Mutational analysis of a minibinder against a YbaK domain protein

The target was the YbaK/aminoacyl-tRNA synthetase-associated domain-containing protein of Paraferrimonas sedimenticola.

Target sequence: MQHAPLASSRCADVLGVERPGVRLKNLFLRDNYGRQHFILVIPYDKQVDLKALSKQMQLSRLGFASKERLARYLATEPGHLSLLNWWADKQHAVKLWLDESLDPQQIWQCHPFDNRYTALVDPQQRLAFFRALKRQPQVISVPSIRE

Starting binder sequence: MSFIFIFDEDPSELAESLKKKVEKKIEDIKKGELPKEEKESRMEAFLIVIKIVFNQILEKMKKNGDSDEEVEKVIEVFKKIYKKVMDIINQ

Backbone model:
């Protein structure tokens, strides 16, 4: 059967008992003038030091882009962003930055459409995605706020 | 490779819901003023995402023992999406 509300607890039990793959945080950034935009992908637990990152990348002060910019450039909304949304960047106006601390040999948890879905995306699938787009992310060192 | 399937939805209803979202995004790509090669690249990348999701839905259904009839309904949804994408790529 189907489809019943109780099936949600069974689906959650099967999927939620083990959640393989690295949990990610996906941030949409812009420079101080709003002329450049970036998807920054970091480990879920990491807190990025935007001031340090701005210096490292020789950019004006980086900040979080608005929900209006997120919709305009990537056709998505807050909380739904993943690296897979890079396919929606039709203007090639958004750079994709991957934190070098992310293990490229691991499975990553990515939202394929919205935050109700989580796909497990292995290294070969990520490579195929970037090759199909004919775009390559930049792997960067991402400074964190020390605790 | 396992798909994390967080929602308690009937697989056929989930597939139809995803179909609606996918078709809307396909229409947005078609309407754009992008060069043909750029539309093809974005459609190919998008198709990879769709394949990942549907393959994982189907694997989950088979693991849960869903009927062949229910599995076939989901496969038909994917085939319709795939055809629509390939028609755009091959134009």
């Amino acid at each position: 059967m189907q489809h019943a509300p109780l099936a949600s607890s069974r689906c959650a039990d099967v999927l939620g008992v083990e959640r393989p793959g690295v949990r990610l945080k996906n941030l949409f950034l812009r420079d101080n003038y709003g002329r450049q935009h970036f998807i920054l992908v970091i480990p879920y637990d990491k807190q990025v030091d935007l001031k340090a990152l701005s210096k490292q990348m020789q950019l004006s002060r980086l900040g979080f882009a608005s929900k209006e910019r997120l919709a305009r450039y990537l056709a998505t909304e807050p909380g739904h962003l993943s690296l897979l949304n890079w396919w929606a960047d039709k203007q090639h106006a958004v750079k994709l930055w991957l934190d070098e601390s992310l293990d490229p040999q691991q499975i990553w948890q990515c939202h394929p459409f919205d935050n109700r879905y989580t796909a497990l995306v292995d290294p070969q699938q990520r490579l195929a995605f970037f090759r199909a787009l004919k775009r390559q992310p930049q792997v960067i060192s991402v400074p964190s706020i020390r605790e | 490779m396992s798909f994390i399937f967080i929602f308690d939805e009937d697989p056929s209803e989930l597939a139809e819901s995803l179909k609606k979202k996918v078709e809307k995004k396909i229409e947005d790509i078609k309407k754009g003023e992008l060069p043909k090669e750029e539309k093809e690249s974005r459609m190919e990348a998008f198709l990879i995402v769709i394949k990942i999701v549907f393959n994982q839905i189907l694997e989950k259904m088979k693991k849960n023992g869903d009927s062949d009839e229910e599995v076939e309904k989901v496969i038909e949804v994917f085939k319709k999406i795939y055809k629509k994408v390939m028609d755009i790529i091959n134009q």

All structures and binding outcomes described here were predicted by computation, and none was measured.

1. The first variant changed serine 2 to valine and phenylalanine 5 to tryptophan in the binder's N-terminal loop, where neither residue had a steady target contact. Predicted binding was essentially unchanged, and the starting sequence remained the working design. The pose shifted and Trp5 lay against target Arg116, apparently to little benefit, while Val2 stayed unengaged.

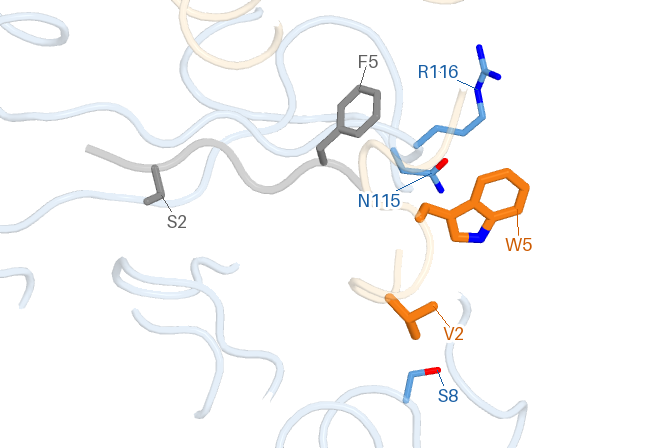
Serine 2 to valine and phenylalanine 5 to tryptophan, with old side chains gray, new ones orange, and target Ser8, Asn115 and Arg116 blue. Only one of the repeated predictions is pictured each time, with dashes for its possible hydrogen bonds; the text follows the consensus of the predictions, so the two can differ.

2. The unengaged phenylalanine 5 was next mutated to leucine. Computed binding held level, and the mutation was dropped. In a shifted pose, Leu5 only grazed target Arg116 and Thr118, probably too lightly to matter.

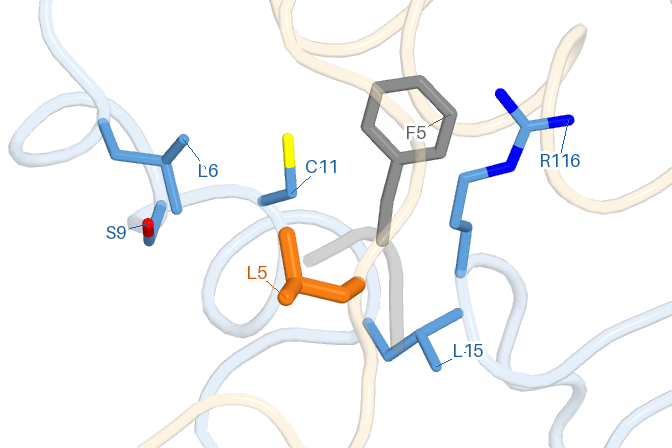
Phenylalanine 5 to leucine, with target Leu6, Leu15 and Arg116.

3. Two mutations fell in the binder's second helix, alanine 45 to proline and isoleucine 52 to leucine. Ala45 had rested on target Phe129 and Leu133, and Ile52 on target Val121 and Gln125. Predicted binding was far weaker, and both were discarded. No reliable pose emerged. Proline may have distorted the helix, although its effect was not isolated.

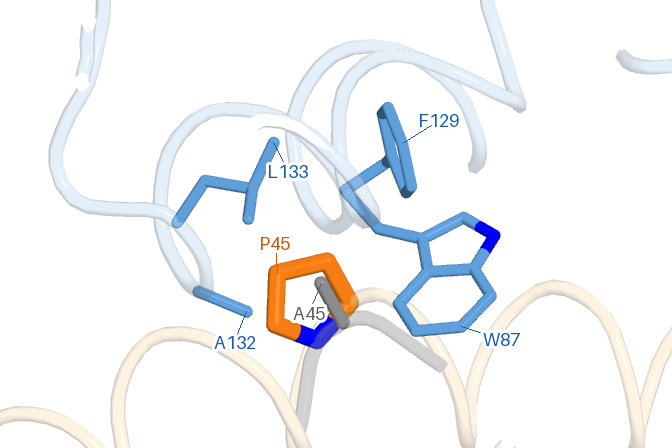
Alanine 45 to proline, with target Phe129, Ala132 and Leu133.

4. This variant combined phenylalanine 5 to tyrosine in the loop with arginine 42 to tyrosine in the second helix. Arg42 had hydrogen-bonded to the backbone of target Trp87 and Ala88 and touched Ala88 and Lys90. Computed binding went down, and the pair was rejected. Tyr5 brushed target Ala12, while Tyr42 met target Trp87, Asp89, Lys90 and Leu133. Tyr42 also hydrogen-bonded to target His92, which lost its bond to binder Glu38, suggesting that the large ring displaced an existing interaction as the pose moved.

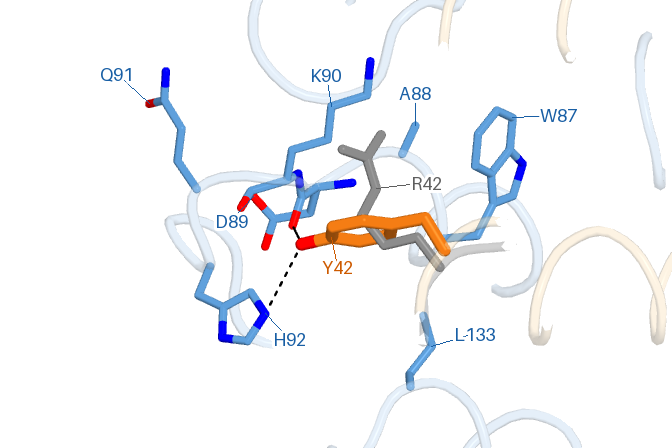
Arginine 42 to tyrosine, with target Trp87, Lys90 and His92.

5. Leucine 14, which lay against target Tyr117 from the binder's first helix, was mutated to lysine. Predicted binding stayed about the same, so leucine was retained. Lys14 still touched Tyr117, plausibly through the hydrocarbon part of its side chain. The pose shifted, and binder Glu9 lost its salt bridge to target Arg116.

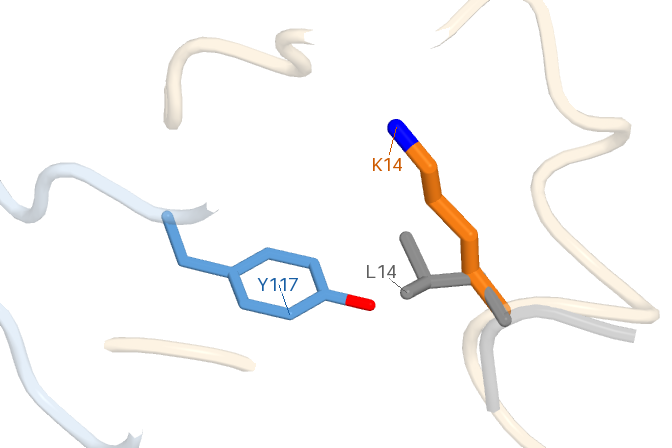
Leucine 14 to lysine, with target Tyr117.

6. The loop mutations isoleucine 4 to glutamine and aspartate 8 to phenylalanine came together. Ile4 had skimmed target Arg19, Pro20 and Thr118, and Asp8 target Pro5, Ser8 and Ser9. Computed binding hardly moved, and neither was kept. In a shifted pose, Gln4 had no steady partner and Phe8 reached target Tyr117, perhaps offsetting the loss of binder Glu9's salt bridge.

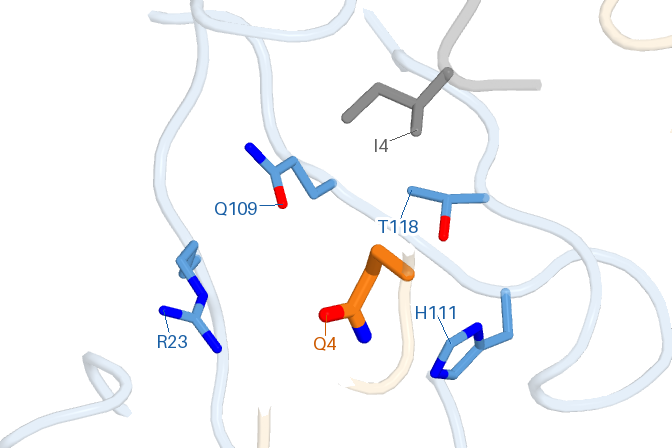
Isoleucine 4 to glutamine, with target Arg23, His111 and Thr118.

7. Phenylalanine 7 to glutamate, at a loop position without steady contacts, was paired with valine 49 to phenylalanine in the second helix. Val49 had nestled among target Leu84, Pro112 and Phe129. Computed binding fell sharply, and the working design stood. The variant could not be placed with confidence. The hydrophobic patch probably lacked room for a ring, though Glu7 may have contributed.

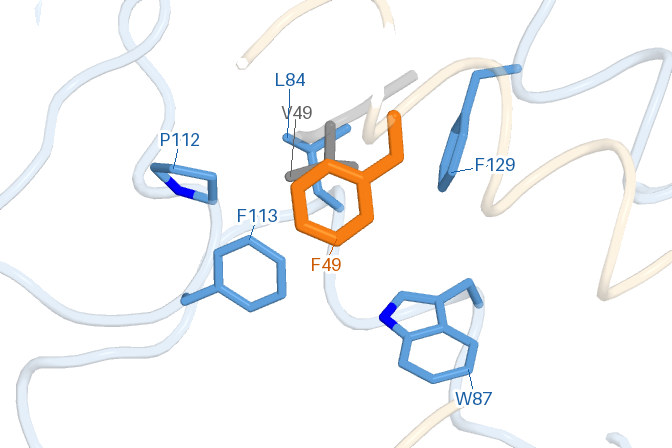
Valine 49 to phenylalanine, with target Leu84, Pro112 and Phe129.

8. Phenylalanine 5 to tyrosine was then tested alone at its unengaged loop position. Predicted binding was comparable, and the mutation was left out. Tyr5 found no steady partner either, and its neutrality implicated Tyr42 in the decline of variant 4.

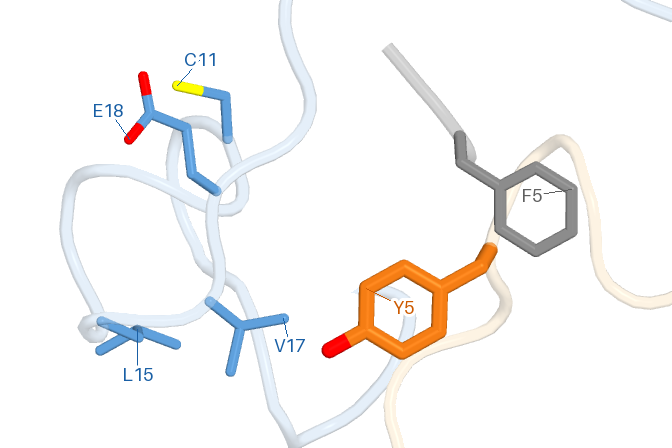
Phenylalanine 5 to tyrosine, with target Cys11, Leu15 and Val17.

9. Isoleucine 6 to phenylalanine accompanied alanine 45 to valine. Ile6 had lightly touched target Arg19 and Thr118 from the loop, while Ala45 sat against target Phe129 and Leu133. Much weaker predicted binding ruled the pair out. No dependable pose was obtained. Together with variant 3, this suggested that position 45 needed a small, helix-favoring residue, although it was never mutated alone.

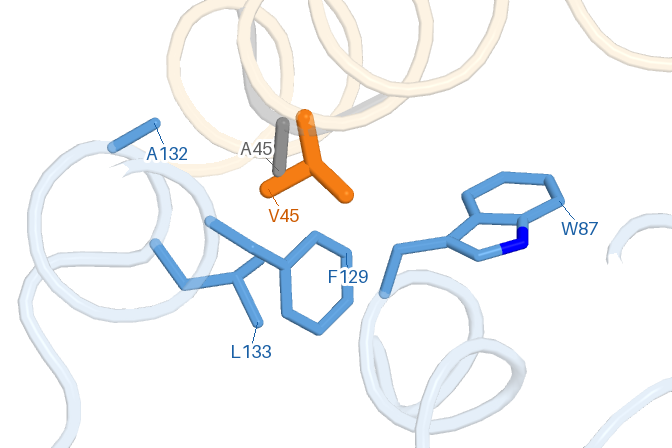
Alanine 45 to valine, with target Phe129, Ala132 and Leu133.

10. The next variant carried methionine 1 to glutamine and isoleucine 29 to phenylalanine. Met1 had no steady contact, and Ile29, in the first helix, leaned on target Trp87. Predicted binding was far stronger, and this became the working design. Gln1 merely grazed target Arg23 and Gly79, as Phe29 did target Trp87, so their own contacts did not explain the gain. The pose shifted, however, bringing binder Phe3 onto target His111 and binder Ile4 onto target Tyr117, with a backbone hydrogen bond between binder Ile6 and target Thr118. Better seating of the loop may have helped, but neither mutation could be credited alone.

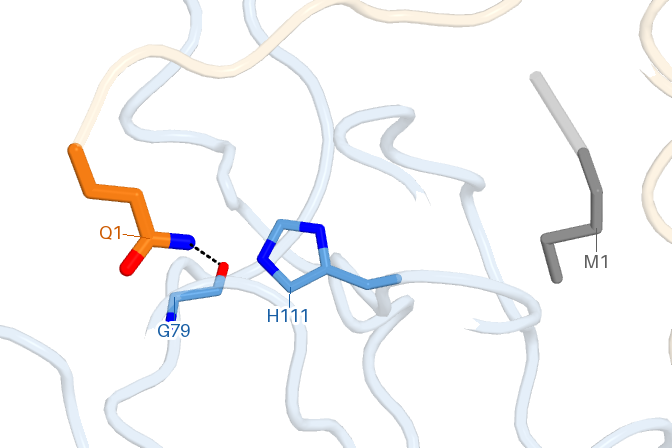
Methionine 1 to glutamine, with target Gly79 and His111.

11. Phenylalanine 3 to tryptophan was combined with arginine 42 to glutamine. In the working design, Phe3 touched target Arg23 and His111, while Arg42 touched target Lys90 and hydrogen-bonded to the backbone of Trp87 and Asp89. Computed binding remained level, and neither was adopted. Trp3 kept the His111 contact and Gln42 kept those with Asp89 and Lys90, suggesting that arginine's charge was dispensable.

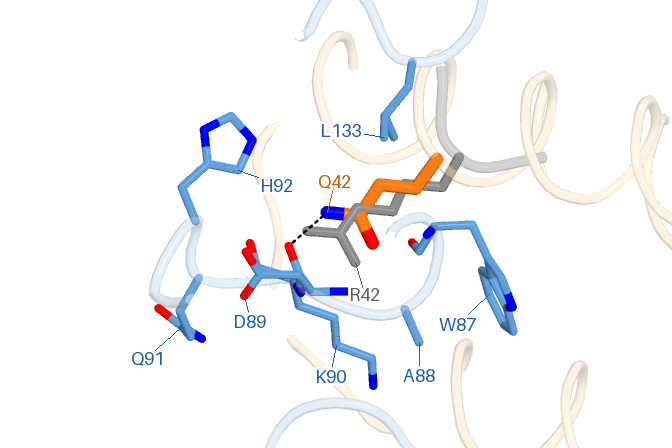
Arginine 42 to glutamine, with target Trp87, Asp89 and Lys90.

12. Arginine 42, with those same contacts, was mutated to histidine. Computed binding went up, and His42 entered the working design. It gave up the backbone hydrogen bonds and fitted against target Asp89, Lys90 and Leu133. Its compact ring may have filled this site while, unlike tyrosine, sparing the hydrogen bond between binder Glu38 and target His92.

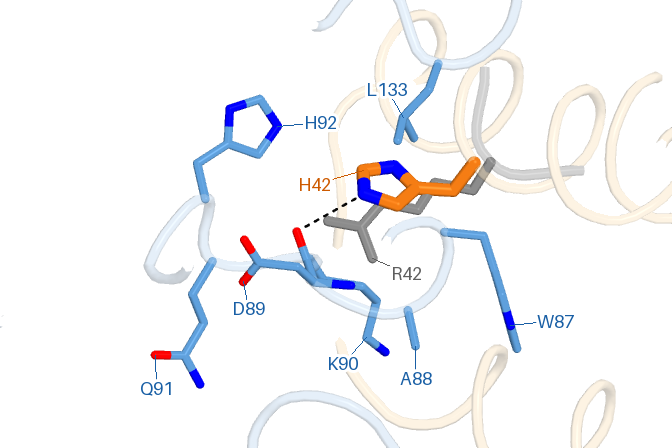
Arginine 42 to histidine, with target Asp89, Lys90 and Leu133.

13. Phenylalanine 5 to tyrosine returned alongside serine 41 to valine in the second helix. Phe5 now lay on target Gln109 and Thr118, and Ser41 on target Leu133. No clear change in predicted binding followed, and both were set aside. Tyr5 added contact with target Arg19 and a hydrogen bond to Gln109, and Val41 also reached target Lys134. Binder His42 lost touch with Leu133, possibly cancelling these gains.

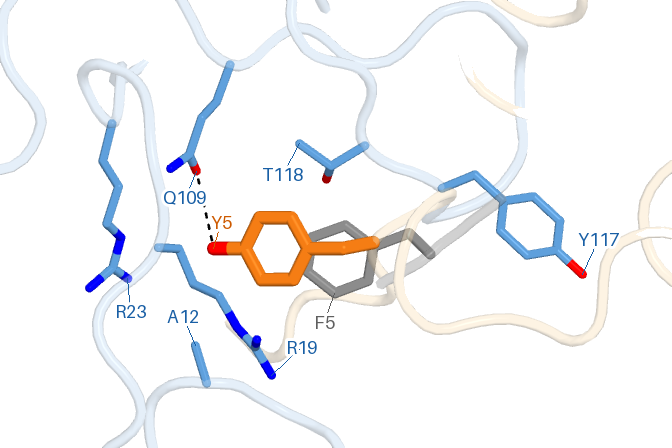
Phenylalanine 5 to tyrosine, with target Arg19, Gln109 and Thr118.

14. Lysine 25 to tyrosine altered a first-helix residue that had formed a salt bridge with target Asp114, touched Trp87 and hydrogen-bonded to the Ala75 backbone. Predicted binding was weaker, so lysine stayed. Tyr25 kept the Ala75 and Trp87 contacts and gained target Phe113, but lost Asp114. The pose moved, separating binder Ile50 from Phe113 and breaking binder Ile6's backbone bond. The bulky, uncharged ring probably unsettled several contacts at once.

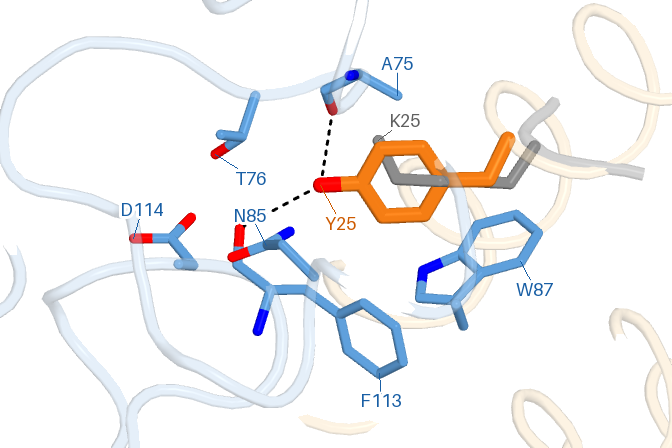
Lysine 25 to tyrosine, with target Ala75, Trp87, Phe113 and Asp114.

15. Isoleucine 50, which met target Phe113 from the second helix, was mutated to threonine. Computed binding was little altered, and the mutation was not carried forward. The smaller Thr50 scarcely reached Phe113, but other binder residues around that ring likely made the contact expendable.

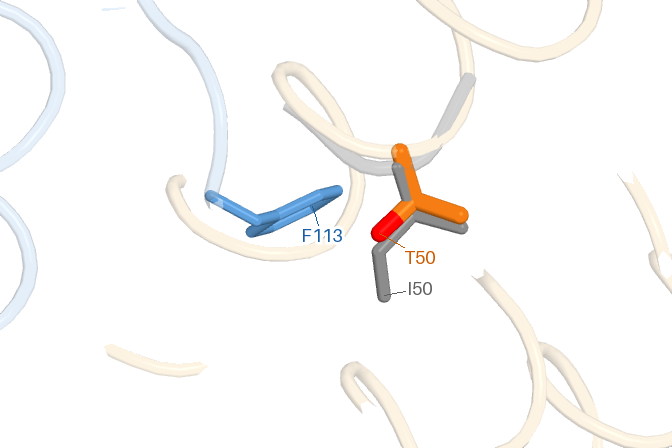
Isoleucine 50 to threonine, with target Phe113.

16. Isoleucine 6 to proline replaced the loop residue that touched target Tyr117 and Ala119 and bonded to the Thr118 backbone. Predicted binding was roughly equal, and isoleucine remained. Pro6, which lacks a backbone amide hydrogen, lost these contacts and only brushed target Arg116. In the shifted pose, binder Lys25 also lost its salt bridge, so neither that bridge nor the backbone bond appeared essential.

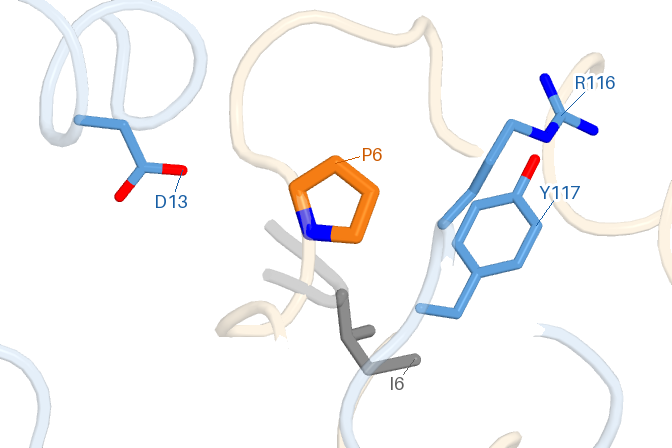
Isoleucine 6 to proline, with target Asp13, Arg116 and Tyr117.

The best design was variant 12, carrying methionine 1 to glutamine, isoleucine 29 to phenylalanine and arginine 42 to histidine. Its interface was modelled with confidence, and its predicted binding was far stronger than at the start.

Final binder sequence: QSFIFIFDEDPSELAESLKKKVEKKIEDFKKGELPKEEKESHMEAFLIVIKIVFNQILEKMKKNGDSDEEVEKVIEVFKKIYKKVMDIINQ

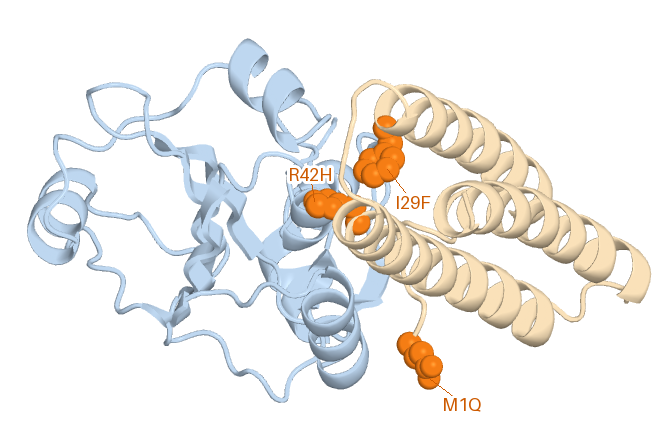
The final complex, with the target pale blue, the binder pale orange and the mutated side chains as orange spheres.

Overall, the predictions favored a hydrophobic face on the binder's second helix, with Ala45, Ile48 and Val49 around target Phe129, Phe46 against target Trp87 and Phe113, and Ile52 against target Val121. They also favored a compact histidine at binder position 42, lysine over tyrosine at 25, and Gln1 with Phe29 as a pair, the latter ending up against target Trp87 and Lys90. Binder positions 14 and 50 and much of the N-terminal loop tolerated the substitutions tried, and extra contacts there did not by themselves strengthen predicted binding. The predictions argued against tyrosine at 42 and, most strongly though only from paired mutations, against proline or valine at 45 and phenylalanine at 49.